Scientist: The target is a bacterial nucleic acid-binding protein, with this sequence: MEKTDYTTIQNVILDAGPIIHLEEIDSLYLLTDFERLIIPDAVWREVEYHSPSVFKYRDINFEKANVVFDEDILSVCKLFCLDTGELEAITLCSQYPDSILLTDDASARLVAKTLGIRAHGTIGILLRAIRRKQFTPHETMRKLKEIPLKSTLFIRRSLLHEIIEEVKREYGLI

The starting minibinder is: MTEKEVPMEYSDQKAEIVKELMSRDGVDLNNVSLEELRRYFAQADEILAERNGGKTYEDLIREAQ

Computed backbone of the complex, before any changes:
Amino acid sequence: MEKTDYTTIQNVILDAGPIIHLEEIDSLYLLTDFERLIIPDAVWREVEYHSPSVFKYRDINFEKANVVFDEDILSVCKLFCLDTGELEAITLCSQYPDSILLTDDASARLVAKTLGIRAHGTIGILLRAIRRKQFTPHETMRKLKEIPLKSTLFIRRSLLHEIIEEVKREYGLI
Amino acid sequence: MTEKEVPMEYSDQKAEIVKELMSRDGVDLNNVSLEELRRYFAQADEILAERNGGKTYEDLIREAQ
Repeated sequence: MEKTDYTTIQNVILDAGPIIHLEEIDSLYLLTDFERLIIPDAVWREVEYHSPSVFKYRDINFEKANVVFDEDILSVCKLFCLDTGELEAITLCSQYPDSILLTDDASARLVAKTLGIRAHGTIGILLRAIRRKQFTPHETMRKLKEIPLKSTLFIRRSLLHEIIEEVKREYGLI
Repeated sequence: MTEKEVPMEYSDQKAEIVKELMSRDGVDLNNVSLEELRRYFAQADEILAERNGGKTYEDLIREAQ
């Protein structure tokens, strides 16, 4: 029985957060495991302003996509005080079936859950890297520990500690 | 007001009304269910229609074309 067939994710819609945060910990190339990396105009501009070197990575092909606004999605996003990039990324998810959303904003993940959109953040990508054999468990733990030192990603220290301890337990590390 | 401006302005007003309704009921964003949200959004649409002289969102879009 073949069990290595994790379904390749075809359409990944990105907010700026994961892009910026993955680059800050030298882990942006993890995104090459996805077939399509789709970002709206507001996210493109935000990344260009904050981290223009992101677009110089030759092996990472970001696609800019046009957003067609939906009043119901706008209203939910505004109720949760999402920024323009998050709002556009969530709207794009409705335009690309079977997409996932990458965002580090807790409110954006909550809105995505409410709308039935699968959403993950930078930490989820680091944990996925173990399962995809892009990182060893030790490499992922090292990147997790680098977050408070190198990245602007906010995460509560207690939550980060719990995540690191779970990696140790799951993979038999001490 | 343009076709693009109507959705943005309407959604701003709708979100504010829902926030007020939730506050009245003591419901916060971390605990609201999808069913409750749908009810609040329906109420907000009714309130906005009354404020707009009976015009729905679709009427406002049509007028902006």

Colleague: All structures and binding effects here are computational predictions, not experimental measurements.

Scientist: What does K14L, in the binder's first helix, do?

Colleague: It is predicted to diminish binding sharply, so the starting design remains the reference. The binder's K14 lies against the target's E71 and S75 and forms salt bridges with E71 and D72. With leucine, no reliable pose emerges. The likely cost is leaving that acidic pair without a positive partner.

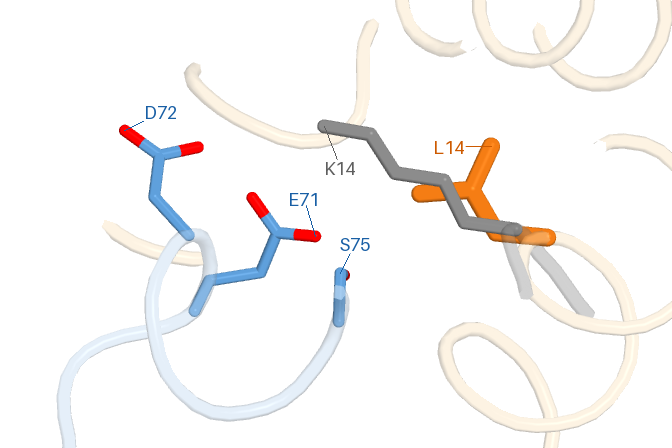
K14L laid onto the earlier pose near target E71, D72 and S75, with the old side chain gray, the new one orange and target residues blue. In every panel, a dashed line is a polar contact in that particular model; only those that persist from model to model count as bonds in the text.

Scientist: How does M8F+D12E+K19R fare, all in that same helix?

Colleague: The modelled interface improves greatly, and this mutant becomes the reference. F8 keeps methionine's contact with target L74 and its backbone hydrogen bond to K78, while the aromatic ring also reaches F69. E12 preserves the salt bridge to K78. Where K19 only grazed target L79, R19 hydrogen-bonds to the K78 backbone. The binder's F41 also gains contact with L79. The added packing and hydrogen bond both plausibly help, but no single replacement can be credited.

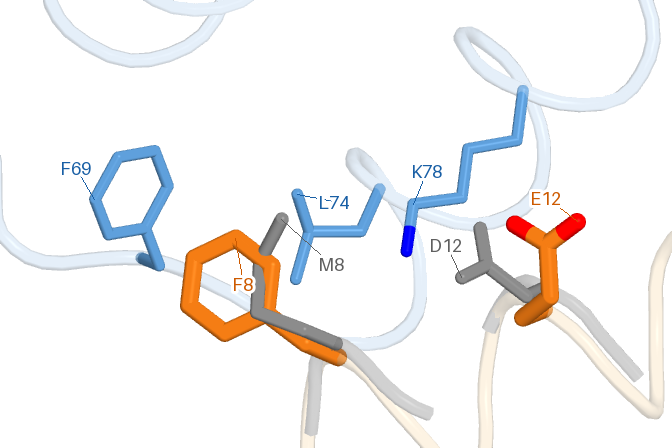
M8F and D12E with target F69, L74 and K78.

Scientist: And S11N on that new reference?

Colleague: It ranks far worse and is dropped. The binder's S11 nestles against target L74 and S75 and hydrogen-bonds to K78. Asparagine bonds to S75 instead. Some new contacts form nearby, but F8 loses its backbone bond to K78, Y10 leaves target E71, and K14 loses its bridge to D72. This spot seems too tight for a larger side chain.

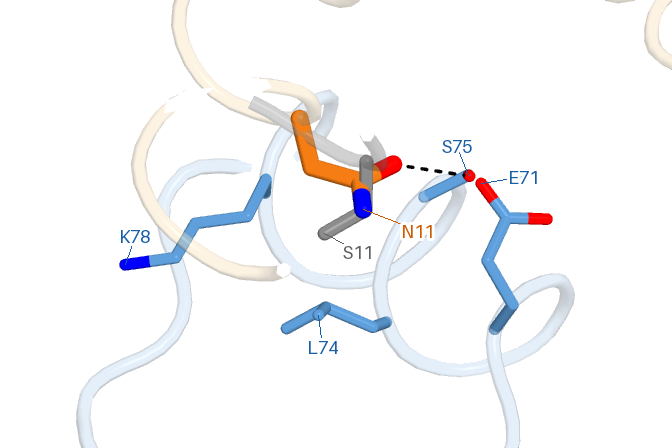
S11N with target E71, L74, S75 and K78.

Scientist: What about V18I, further along the first helix?

Colleague: That is expected to reduce affinity, so valine stays. Both side chains rest on target L79, and the extra carbon finds no new partner. Meanwhile the binder's F41 loses L79, and its D45 comes close to the target's E71 and D72. A small shift that brings negative charges together may explain the loss.

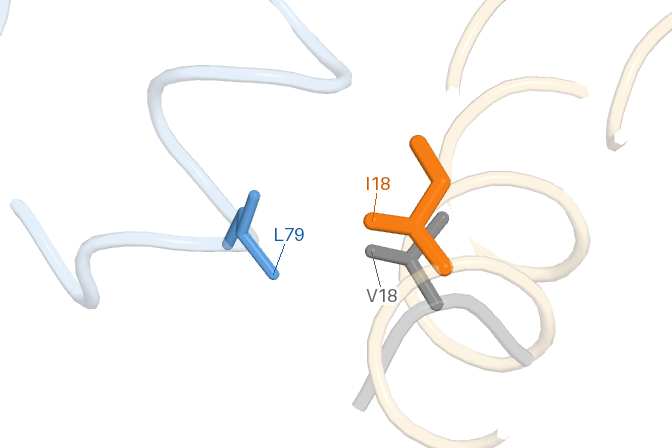
V18I with target L79.

Scientist: What happens with R19H next door?

Colleague: The mutant is inferior by the score, and arginine is kept. The binder adopts a different pose, with H19 against target L110 and no hydrogen bond from that position to the K78 backbone. Histidine probably lacks the reach to make arginine's bond.

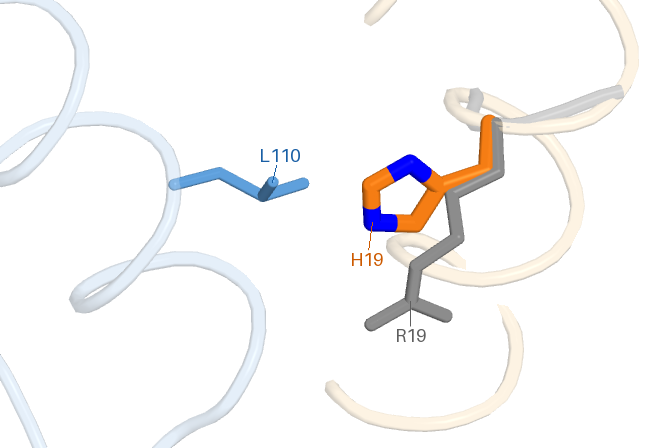
R19H with target L110, the old binder laid onto the new pose.

Scientist: How does L37I do, in the second helix?

Colleague: It is predicted to boost binding and is carried forward as the reference. The binder's L37 packs against target F80, whereas I37 meets both L79 and F80, although F41 gives up its own L79 contact. Branching closer to the backbone apparently suits this hydrophobic patch.

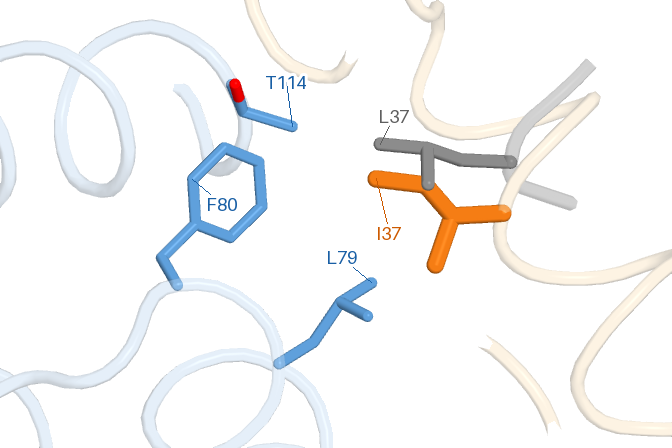
L37I with target L79, F80 and T114.

Scientist: What comes of A15M+V18H+Y57M, in the first and third helices?

Colleague: The modelled interface deteriorates badly, and none is kept. In the reference, A15 fits against target K78 and L79, V18 against L79, and Y57 against E71. The mutant has no dependable pose. Crowding at 15 or a polar ring beside L79 could be responsible, but their effects cannot be separated from losing the tyrosine.

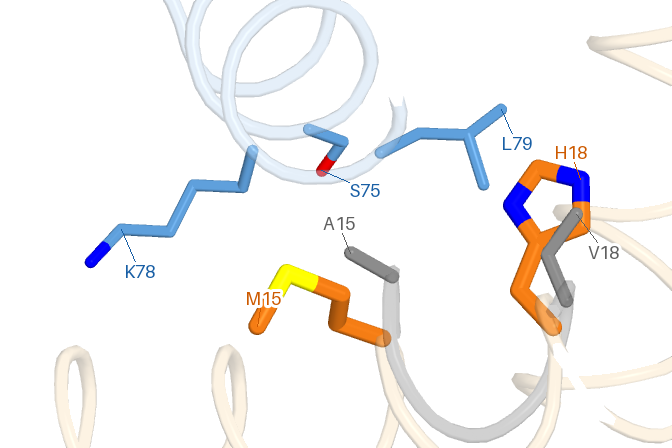
A15M and V18H with target S75, K78 and L79.

Scientist: And P7Y+V18L+M22L, all in the first helix?

Colleague: Affinity is expected to fall steeply, so the reference stands. The binder's P7 only skims target E71 and L74, while Y7 packs against F69 and L74, and binder K4 also reaches F69. L22 keeps methionine's contact with target L79. However, L18 merely brushes S75 and L79, where valine was seated on L79, and binder F41 loses S75. Looser central packing may outweigh the gains, though no replacement is isolated.

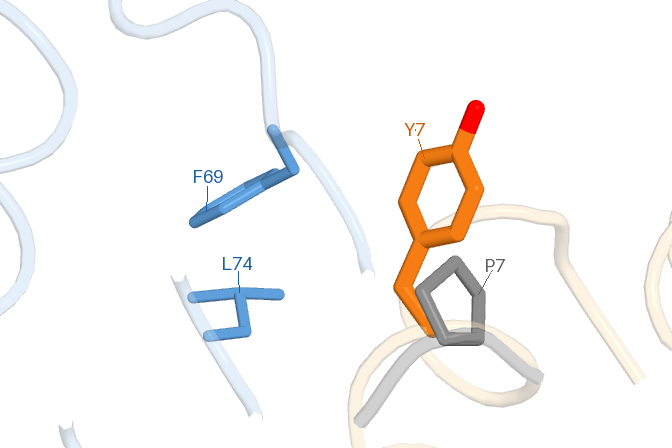
P7Y with target F69 and L74.

Scientist: What does Y10N+R19Y do in that helix?

Colleague: It is far inferior by the score and is set aside. The binder's Y10 had rested on target E71, and R19 had bonded to the K78 backbone; now no convincing pose appears. A second ring faring poorly at 19 fits a preference for arginine's long, flexible side chain, but shrinking Y10 could matter as much.

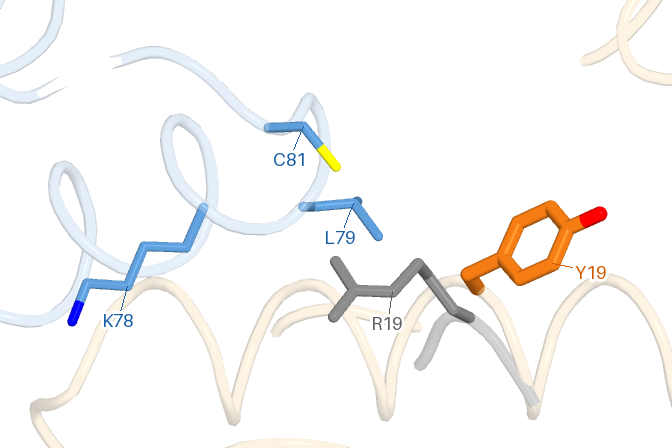
R19Y laid onto the earlier pose near target K78, L79 and C81.

Scientist: How about P7I+D45R, one in each of the first two helices?

Colleague: This mutant ranks better and takes over as the reference. I7 packs against target E71, which proline hardly touched, and binder K4 gains F69, while K14 loses its packing on S75. D45 had no consistent target contact, and R45 only brushes D72. Still, turning a negative charge positive near the acidic pair could help, as could removing a proline from a helix. Either replacement may account for the gain.

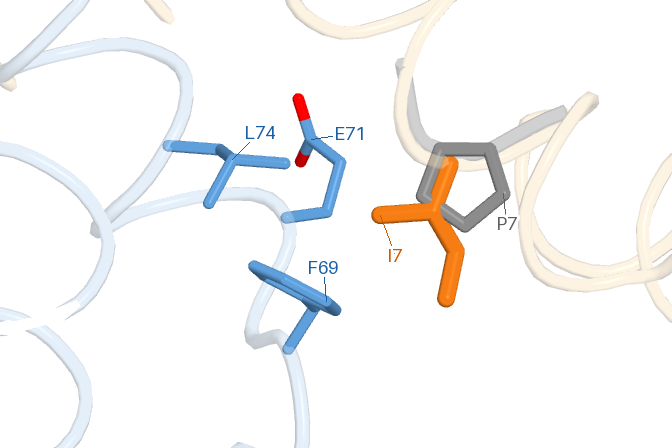
P7I with target F69, E71 and L74.

Scientist: What is the result of M22I+I37V+R45A across those same helices?

Colleague: It is predicted to diminish binding, so all three are dropped. I22 still meets target L79, as methionine does. The shorter V37 loses isoleucine's contacts with L79 and F80 and just grazes T114, although binder F41 regains L79. A45 gives up arginine's charge and its faint touch on D72. Poorer coverage of the hydrophobic patch is a plausible cause, but the lost charge may contribute.

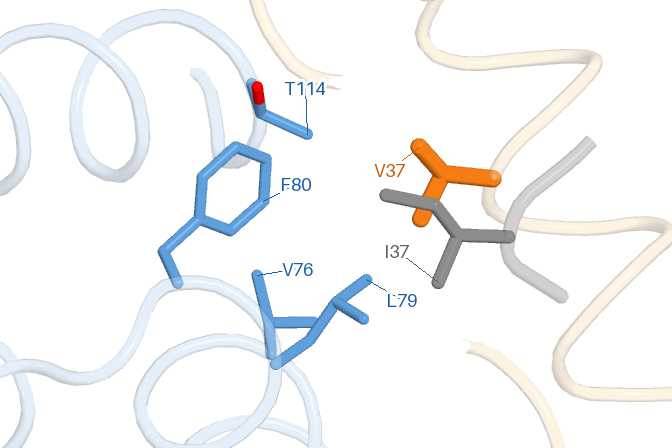
I37V with target V76, L79, F80 and T114.

Scientist: And K14W+N30W, in the first helix and the loop after it?

Colleague: The mutant ranks much worse, leaving the reference unchanged. The binder's K14 had bridged to target E71 and D72 and hydrogen-bonded to S75, while N30 lay at the fringe near L110. With two tryptophans, no pose is trustworthy. As with K14L, the acidic pair loses a partner, though the added bulk at either position may also interfere.

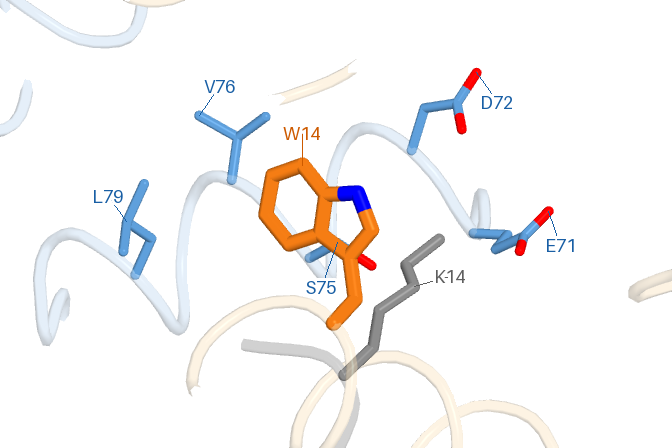
K14W with target E71, D72, S75, V76 and L79.

Scientist: What about F8L+S11H+L34Q, in the first two helices?

Colleague: The modelled interface deteriorates markedly, and the mutant is discarded. L8 keeps target L74 but loses F69 and the backbone bond to K78. H11 adds contact with E71 but lacks serine's bond to K78. Q34 stays on target T114, like leucine, and adds a hydrogen bond to its backbone. Despite some new packing elsewhere, binder K4 loses F69, Y10 loses E71, and K14 loses its E71 bridge. This resembles the disruption with S11N, again suggesting crowding at 11, though the other replacements may share the blame.

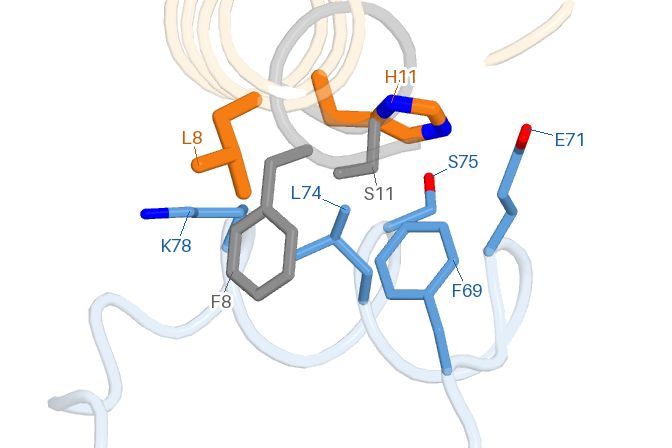
S11H and F8L with target F69, E71, L74, S75 and K78.

Scientist: How does K14T+F41K fare, again spanning those helices?

Colleague: It ranks about level with the reference, which stays. T14 lies against target S75 but loses lysine's salt bridges and hydrogen bond. Where F41 packed against S75 and V76, K41 forms a salt bridge with D72 and hydrogen-bonds to the D72 backbone and to S75. Binder R19 also loses its packing on L79. The new lysine appears to compensate for the old, suggesting that the positive charge can come from either helix.

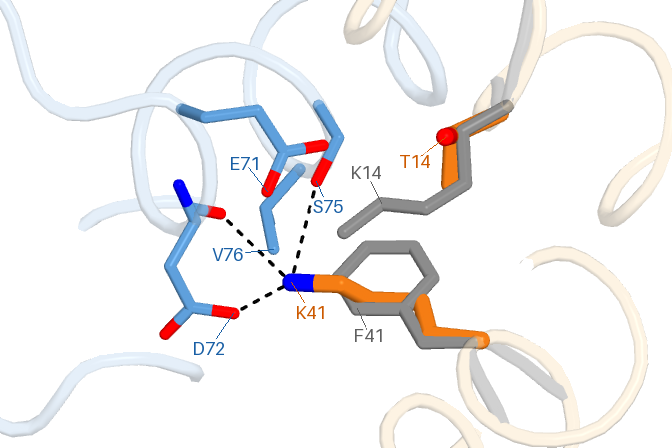
F41K and K14T with target E71, D72, S75 and V76.

Scientist: What does E12Q do, back in the first helix?

Colleague: Predicted binding is essentially unchanged, and glutamate stays. Q12 still lies along target K78, but the salt bridge disappears, as does binder R19's packing on L79. That bridge seems to add little, perhaps because water competes for the charges.

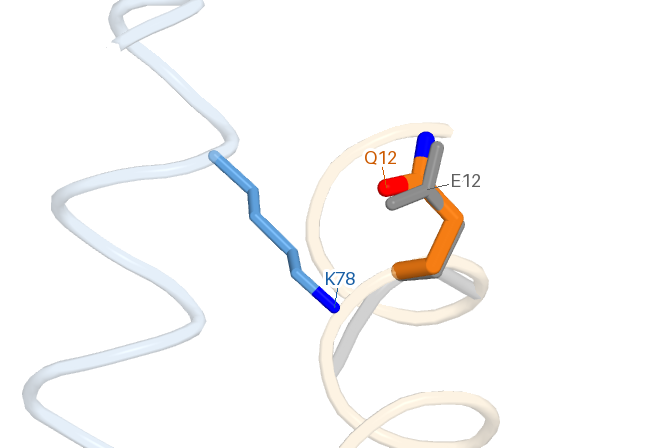
E12Q with target K78.

Scientist: And L29M, in the loop?

Colleague: Expected affinity is about the same, so leucine is retained. Both side chains cover target L79 and F80, and either hydrophobic shape seems adequate.

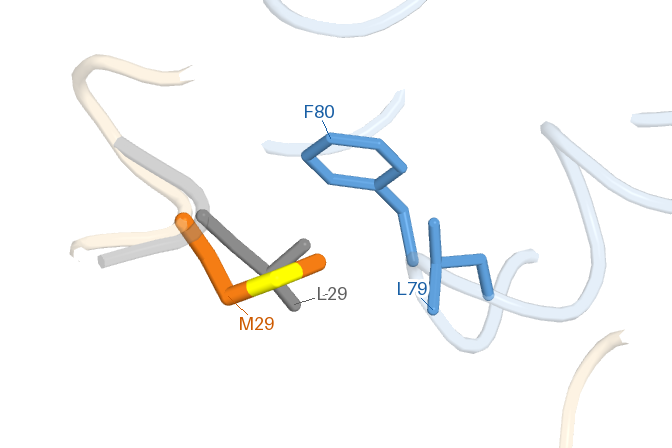
L29M with target L79 and F80.

Scientist: Which design is best overall?

Colleague: The one carrying P7I+M8F+D12E+K19R+L37I+D45R. It ranks far better than the start, and its interface is predicted with confidence. Its sequence is: MTEKEVIFEYSEQKAEIVRELMSRDGVDLNNVSLEEIRRYFAQAREILAERNGGKTYEDLIREAQ

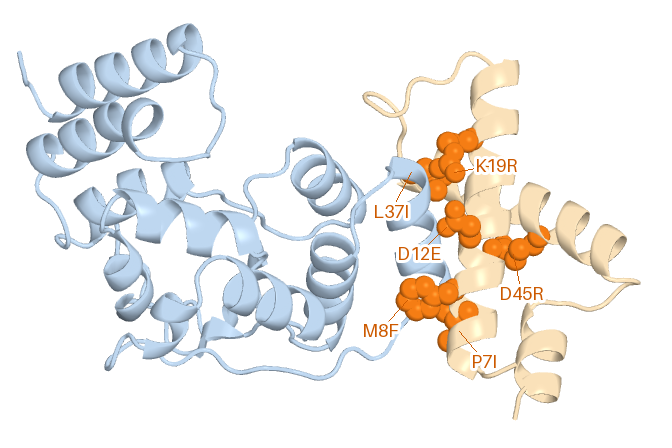
The final complex, with the target pale blue, the binder pale orange and side chains that differ from the start as orange spheres.

Scientist: So what does this target want from a binder?

Colleague: The predictions favor a binder helix lying along the target from E71 to L79, supported by a loop and a second helix. Target L79 and F80 call for well-fitted hydrophobic side chains: valine at binder position 18, isoleucine at 37, and leucine or methionine at 29, with A15 and M22 alongside. Target E71 and D72 favor a lysine within reach, at binder position 14 or perhaps 41.

At target K78, the preferred partners are a small serine at binder position 11 and an arginine at 19 that reaches the backbone, while the charge at 12 appears dispensable. Phenylalanine at 8 covers target F69 and L74, and isoleucine at 7 meets E71, though both entered alongside other replacements.

The predictions argue against enlarging binder positions 11 or 18, putting a ring at 19, or removing K14 without supplying another lysine nearby. More tentatively, they disfavor shortening 37 and placing a negative charge near the target's acidic pair.